Researcher: Which surface of the target, a FAS1-like dehydratase domain-containing protein from Pseudomonadota, does this 66-residue minibinder cover?

The target sequence is MSDEYITEKVRNIIGAQTEWVESTHPVEASEVRRFHQATMDDAPRYWDEQWAATSRYQGLVAPPGFPVHAFRRAAHTPDPLDEMNKPDFDGLSRSFSGLPAVEVPLPRDLNGGYEYELYRYARVGEKVLRQARYKDIVQRDGRSGPMVFVVIEEMYVNEAGEKLLKVTNTQIMR

The starting binder is SDSEESEVRLAVAIAILSFLGFPGVSSLDVDVRFRDLDDDEDLDVYIRVEFDEETGRLSVDVKVSR

Co-folded model of the target and the binder:
């Protein structure tokens, strides 16, 4: 049911999505090595080329959470959080994942959590494609007043279009 | 090797990295769902990361479900 903050403008962006964006580089063995060493995960699929070549993976693969890392914002680009942390921020320009602004005058953010669904390993040498969308935008009443829940879905696929990872994040405006 | 232990370790790493990627939060819920990844049974890992600013303590609570 539509409430005070779920205006027609906000409702019209439910289901908005970005273009599919390629990673700037294929998955590289050196970045996989750094990741699995940092997480202390010695599974041979991440580092043992000979083992991996004869395995069902047919080559080295990245840990399944890794595709998110390949889309980190380039150095020297503006950080969207800088605007949101300013004391005069009113909430109206807030957007997520390159999606349209959610024009709700609730200036505070809470992170409502993440859901990761892991389907397939990305292979070393593959490019990864990402698309984000607003899955839903809803208002709920909380103890401290109304809150708007923005549900953002990011899908990650390989060049063949096979699912690798889906990340669903809930951001809470209040 | 124990594939469940490896999956839980990975899920916890994902949760901690997610927590560190958003400043200003004191707690975060993360669900990690392993589907068809190694042709193993599905595994759901539920993680809550909390930071207590008074004590400086970081706690990680983990629940595993099949």
């Amino acid at each position: 049911m539509s409430d005070e903050y779920i205006t027609e403008k906000v409702r019209n962006i439910i289901g908005a999505q970005t273009e599919w964006v390629e990673s700037t580089h294929p998955v590289e063995a050196s970045e996989v090595r750094r990741f699995h060493q940092a997480t202390m995960d010695d599974a041979p699929r991440y580092w043992d080329e000979q083992w991996a070549a004869t395995s069902r993976y047919q080559g080295l693969v990245a840990p399944p959470g890794f595709p998110v890392h390949a889309f980190r914002r380039a150095a020297h680009t503006p950080d969207p959080l800088d605007e949101m942390n300013k004391p005069d921020f009113d909430g109206l320009s807030r957007s997520f994942s390159g999606l349209p602004a959610v024009e709700v005058p609730l200036p505070r953010d809470l992170n409502g959590g993440y859901e990761y669904e892991l389907y397939r390993y990305a292979r070393v040498g593959e490019k990864v494609l990402r698309q984000a969308r607003y899955k839903d935008i809803v208002q709920r009443d909380g103890r401290s007043g109304p809150m708007v829940f923005v549900v953002i879905e990011e899908m990650y696929v390989n060049e063949a279009g096979e699912k690798l990872l889906k990340v669903t994040n809930t951001q809470i405006m209040r | 090797s124990d594939s469940e232990e490896s999956e839980v370790r990975l899920a916890v790493a994902i949760a901690i990295l997610s927590f560190l990627g958003f400043p200003g939060v004191s707690s975060l819920d993360v669900d990690v769902r392993f589907r068809d990844l190694d042709d193993d049974e599905d595994l759901d890992v539920y993680i809550r990361v909390e930071f207590d600013e008074e004590t400086g303590r970081l706690s990680v609570d983990v629940k595993v479900s099949r």

Modeller: It covers an exposed strand and the neighbouring helices and loops. The binder's first strand pairs with the backbone of target Y114, Y116 and L118, its helix lies across target F35, T39 and P64, and a loop reaches target R56, Y57 and Y121. All structures and outcomes here are computed predictions, not measurements. Each trial is compared with the working design, the best variant so far.

Researcher: Binder R35 pairs with the backbone of target L118 and rests against Y119. What does R35H do?

Modeller: The modelled interface stays about the same, so the edit is not kept. Histidine preserves both contacts and adds a hydrogen bond to target E117, apparently an even exchange for arginine.

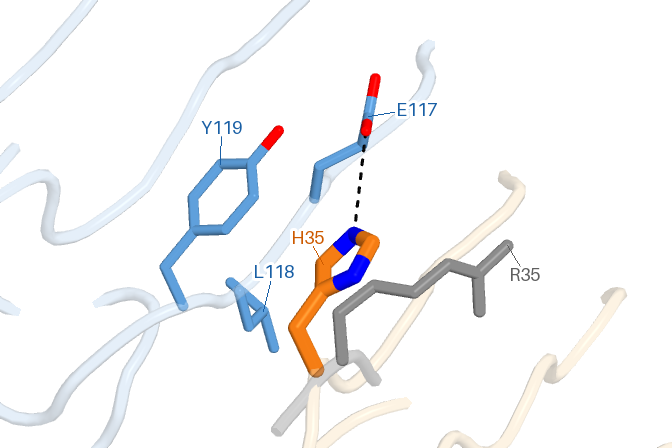
R35H beside target E117, L118 and Y119, with the old side chain gray, the new one orange and target residues blue. Each close-up shows one of several predicted models, with close polar atoms joined by dashes; only those that persist from model to model count as bonds in the text.

Researcher: Binder D31 pairs with target Y114 and Y116, near the like charge of E115. And D31R?

Modeller: There is little change, and D31 stays. Arginine forms a salt bridge with target E115, but binder R33 loses its own, so the edit may simply swap partners.

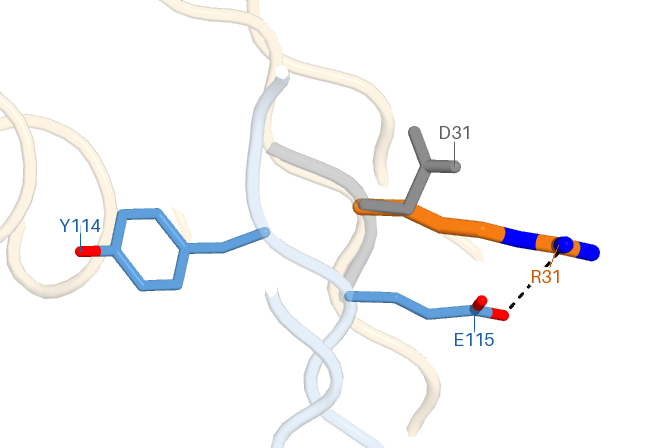
D31R with target Y114 and E115.

Researcher: In the binder helix, L10 touches target P64. What happens with L10Q?

Modeller: The modelled interface improves, and Q10 enters the working design. Glutamine lies against target P63 and P64 and hydrogen-bonds to T39 and D41, while binder S6 also gains a bond to D41. The amide probably satisfies polar groups that leucine cannot.

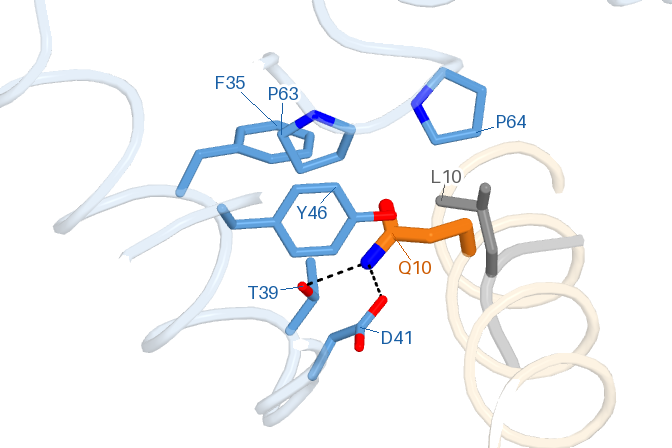
L10Q among target T39, D41, P63 and P64.

Researcher: Binder F34 contacts target L118, while binder D38 now has a salt bridge to target R45 and hydrogen bonds to Y57 and Y121. How does F34R+D38P fare?

Modeller: The modelled interface deteriorates sharply, and the pair is dropped. The binder cannot be placed reliably, so its new contacts are unknown. A charge beside leucine or a rigid proline in the loop could each be responsible.

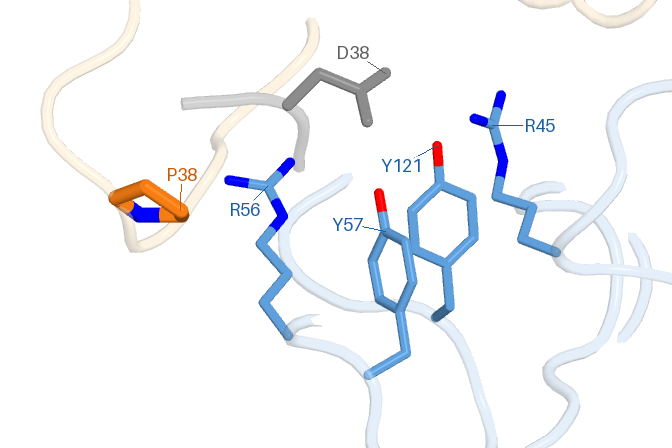
D38P laid onto the earlier design's pose, near target R45, R56, Y57 and Y121.

Researcher: Binder R33 pairs with the target strand and forms salt bridges with its E115 and E117. What about R33L+F34M, which also replaces the ring against target L118?

Modeller: A large deterioration follows, so neither edit stays. No dependable arrangement emerges. Leucine cannot make those salt bridges, and methionine is more flexible than phenylalanine, but the trial does not separate their effects.

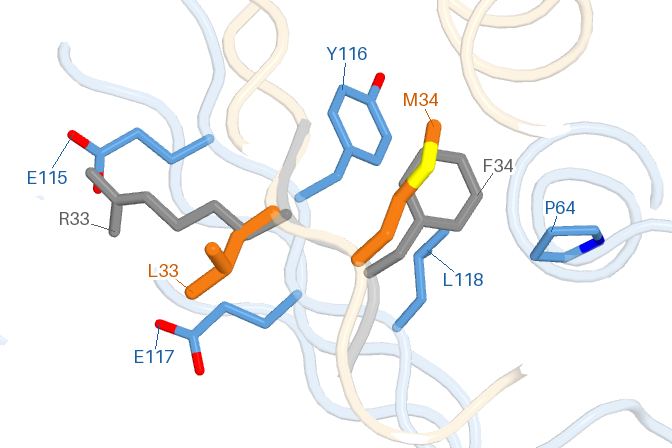
R33L+F34M with target E115, Y116, E117 and L118.

Researcher: Binder L28 sits against target N111 and Y114, and binder D39 only grazes target R56. What comes of L28H+D39E?

Modeller: The modelled interface deteriorates, and the working design stands. H28 keeps target Y114 but loses N111, E39 remains marginal, and binder A13 loses contact with target T39. A polar ring may suit position 28 less well, though either edit could contribute.

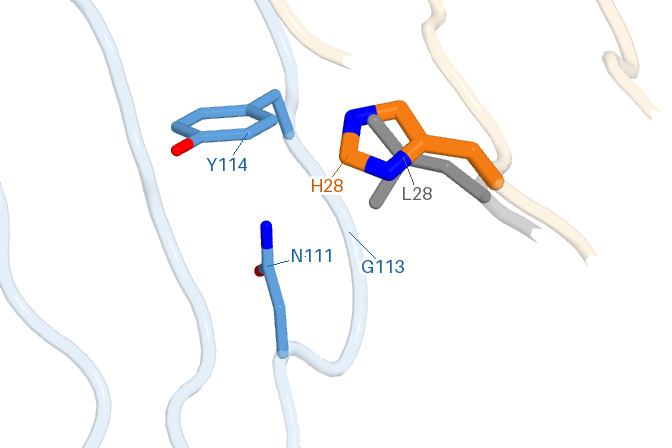
L28H beside target N111, G113 and Y114.

Researcher: Binder L17, in the helix, now just brushes target H69. Does L17E matter?

Modeller: The modelled interface holds level, and L17 remains. Glutamate hydrogen-bonds to target H69, but the binder strand loses contacts, including the R33 salt bridge to target E117. The gains and losses may cancel.

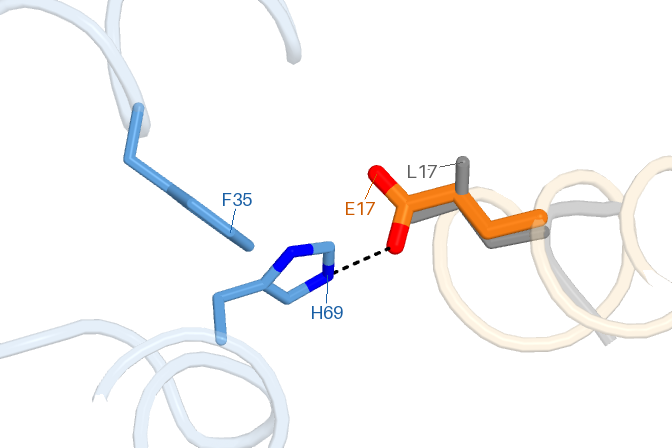
L17E with target F35 and H69.

Researcher: Binder S18 touches target Y114 and hydrogen-bonds to Y116, and binder D29 pairs with the Y114 backbone. What of S18Y+D29M?

Modeller: The modelled interface deteriorates greatly, and both are set aside. The binder's position becomes uncertain. Tyrosine may be too large for the space serine occupies beside the target's tyrosines, although D29M cannot be excluded as the cause.

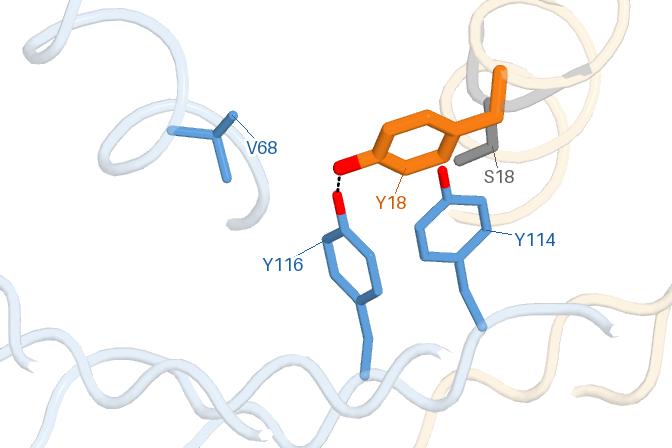
S18Y near target V68, Y114 and Y116.

Researcher: Binder R9 hydrogen-bonds to the backbone of target M40. How about R9M+L28R, which also changes the leucine beside target N111 and Y114?

Modeller: This pair brings a steep deterioration and is not kept. M9 touches target M40 and D41 without the hydrogen bond, while R28 keeps target N111 but leaves Y114. Either loss could matter, as could that of the salt bridge from binder R33 to target E117.

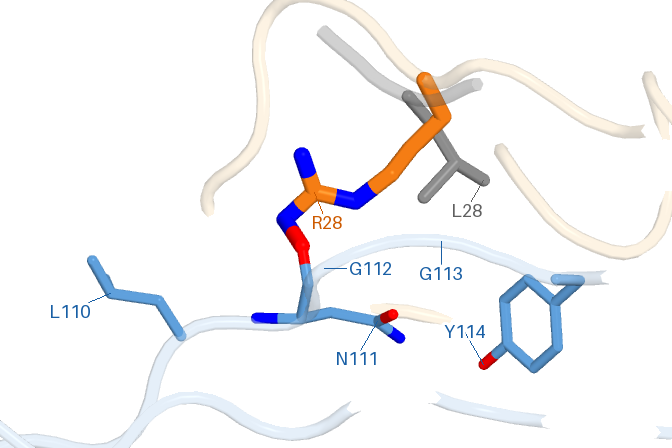
L28R alongside target N111, G113 and Y114.

Researcher: Binder I14 lies against target G65 and Y116, and binder V32 against target Y116 and L118. What does I14Y+V32Y give?

Modeller: The modelled interface deteriorates, so I14 and V32 stay. Y14 reaches target F35 and hydrogen-bonds to H69 but loses Y116, while Y32 loses target L118. Contacts shift along the binder helix too, suggesting that the added bulk disturbs its seating.

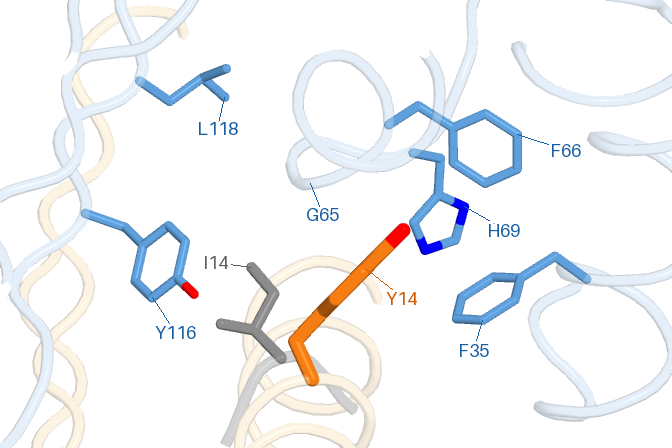
I14Y among target F35, G65, H69 and Y116.

Researcher: Binder S6 hydrogen-bonds from the helix to target D41 and R45, whereas binder loop residue P23 has no lasting contact. And S6F+P23Y?

Modeller: Here the modelled interface deteriorates severely, and the edits are discarded. There is no trustworthy placement to inspect. Phenylalanine cannot replace serine's hydroxyl bonds, and removing proline might loosen the loop.

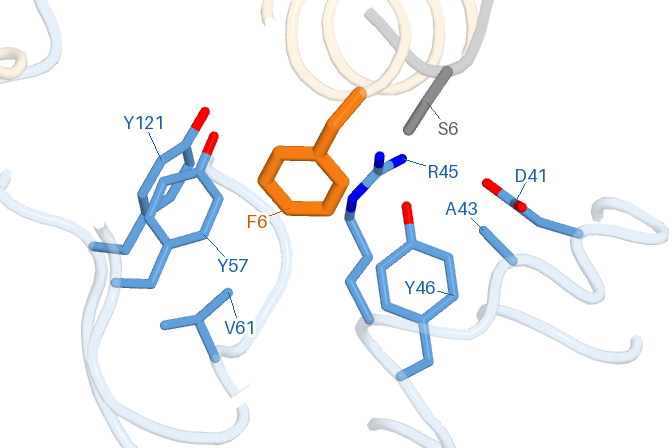
S6F near target D41, A43, R45 and Y46.

Researcher: What about R35H+D38T? Binder R35 meets target L118 and Y119, and binder D38 engages target R45, Y57 and Y121.

Modeller: The modelled interface improves, and both edits join the working design. H35 again adds a hydrogen bond to target E117, while T38 rests against target R45 without aspartate's polar bonds. R35H alone was neutral on an earlier background, which points to threonine or the combination, but the contacts do not explain the gain.

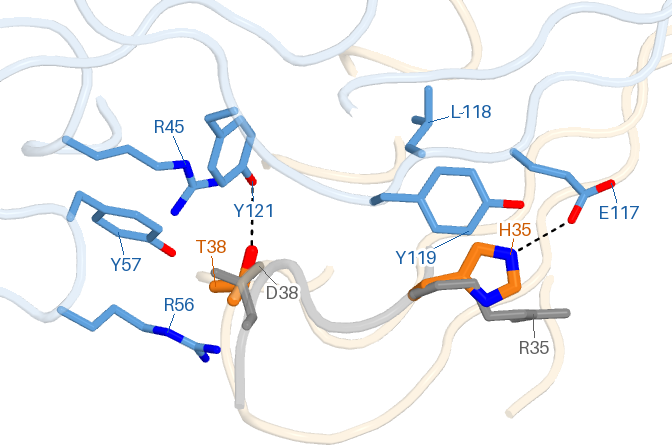
R35H+D38T with target R45, Y57, E117, Y119 and Y121.

Researcher: Binder S6 still bonds to target D41 and R45, and binder V32 touches target Y116 and L118. How does S6H+V32Y turn out?

Modeller: The deterioration is large, and neither is carried forward. H6 bonds to target D41 but not R45. Y32 keeps both neighbours, yet binder S18 loses its hydrogen bond to target Y116. Crowding at either edited site is plausible.

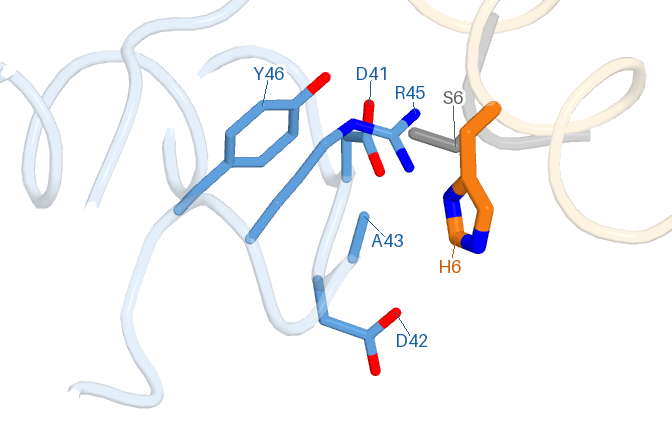
S6H beside target D41, A43 and R45.

Researcher: Binder R33 now holds target Y116 and L118 through its backbone, and binder loop residue D36 has a salt bridge and a backbone hydrogen bond to target R56. What follows from R33I+D36Y?

Modeller: The modelled interface deteriorates heavily, leaving the working design as it is. The new contacts are too uncertain to describe. Both edits remove charges that complement the nearby target surface, which may be the cost.

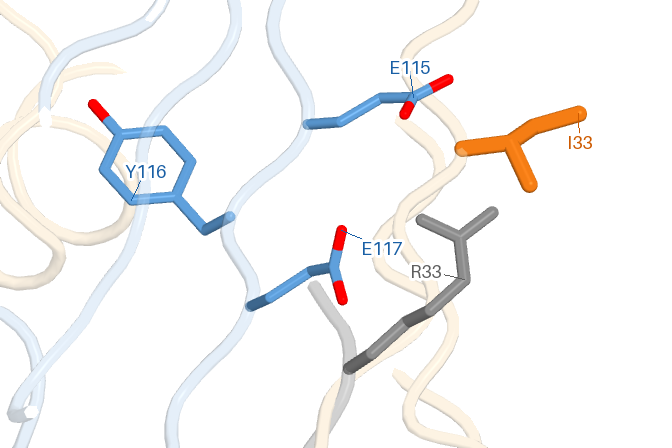
R33I laid onto the earlier design's pose, with target E115, Y116 and E117.

Researcher: And L28I+D36G, changing the binder leucine against target N111 and Y114 and that same aspartate at target R56?

Modeller: With these, the modelled interface improves, and both are kept. I28 retains target Y114, and G36 hardly reaches target R56. Binder A13 regains target T39, binder R33 regains its salt bridge to target E117, and binder T38 makes a backbone hydrogen bond to R56. Glycine may let the loop settle, or isoleucine may favor the strand; neither is tested alone.

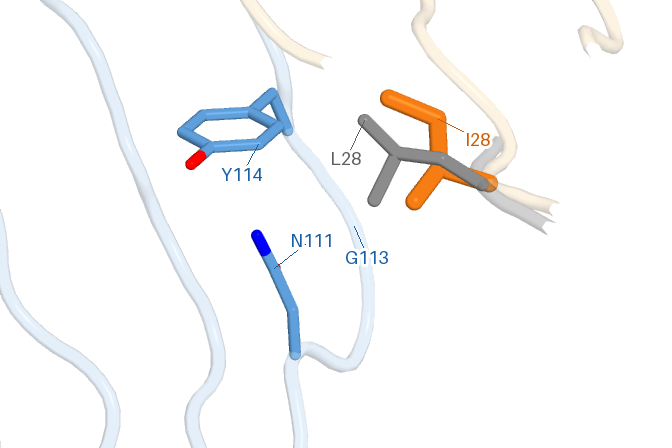
L28I with target N111, G113 and Y114.

Researcher: Binder R9 bonds to the backbone of target M40, and binder T38 now hydrogen-bonds to target R56, Y57 and Y121. What does R9K+T38D do?

Modeller: The modelled interface deteriorates, so R9 and T38 remain. Lysine keeps the bond to target M40, and aspartate bonds to all three loop partners while adding a salt bridge to target R45. These contacts offer no clear explanation. A preference for threonine fits the earlier result, but R9K may contribute.

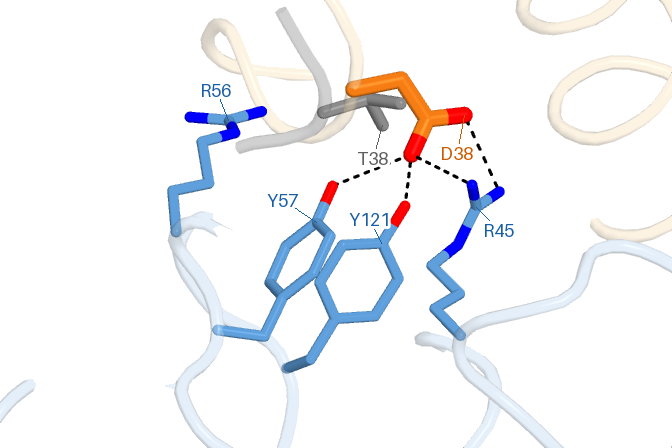
T38D among target R45, R56, Y57 and Y121.

Researcher: Binder D31 still pairs with the target strand beside the like charge of E115. What about D31K?

Modeller: The modelled interface is essentially unchanged, and D31 is retained. Lysine keeps the backbone pairing and touches target E115 without a salt bridge. As with arginine, this suggests that the backbone matters more here than the charge.

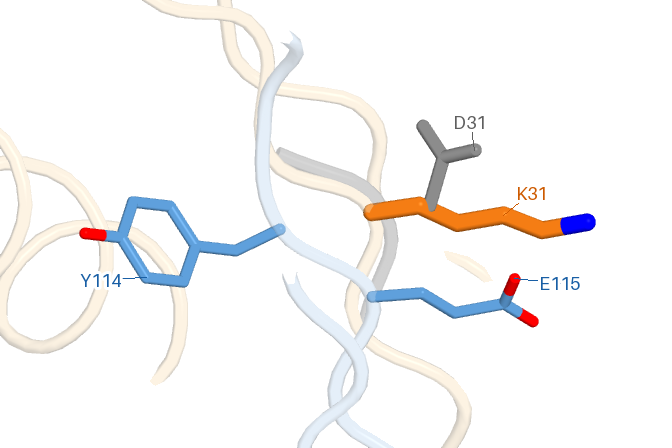
D31K beside target Y114 and E115.

Researcher: Which design ranks best overall?

Modeller: The one carrying L10Q+L28I+R35H+D36G+D38T, whose interface is confidently predicted and far better than that modelled for the start.

Its sequence is SDSEESEVRQAVAIAILSFLGFPGVSSIDVDVRFHGLTDDEDLDVYIRVEFDEETGRLSVDVKVSR

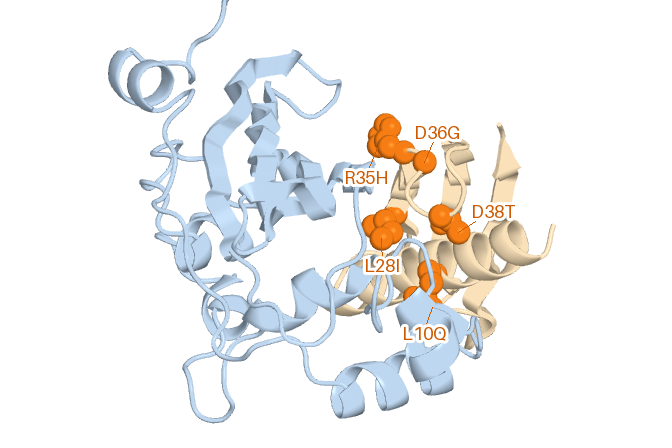
The whole final complex, with the target pale blue, the binder pale orange and side chains that differ from the start as orange spheres.

Researcher: What does this target want from a binder?

Modeller: The predictions favor a strand whose backbone, at binder positions 29, 31, 33 and 35, pairs with target Y114, Y116 and L118. Hydrophobic binder residues I14, I28, V30, V32 and F34 cover those target side chains, and the small binder S18 bonds to Y116. Binder R33 complements target E115 and E117.

Around target T39, M40 and D41, they favor hydrogen-bonding side chains on the binder helix: serine at 6, arginine at 9 and glutamine at 10, the only gain traced to a single edit. Near target R56 and Y121, they favor a binder loop with G36 and T38, although each arrived with another edit.

They disfavor variants with bulky rings at binder positions 6, 14, 18 or 32, histidine or arginine at 28, or replacements for R9, R33 or F34. All those warnings come from paired edits, so individual blame is uncertain. An extra salt bridge or hydrogen bond does not always help either: those from D31R and L17E come with losses elsewhere and no predicted gain.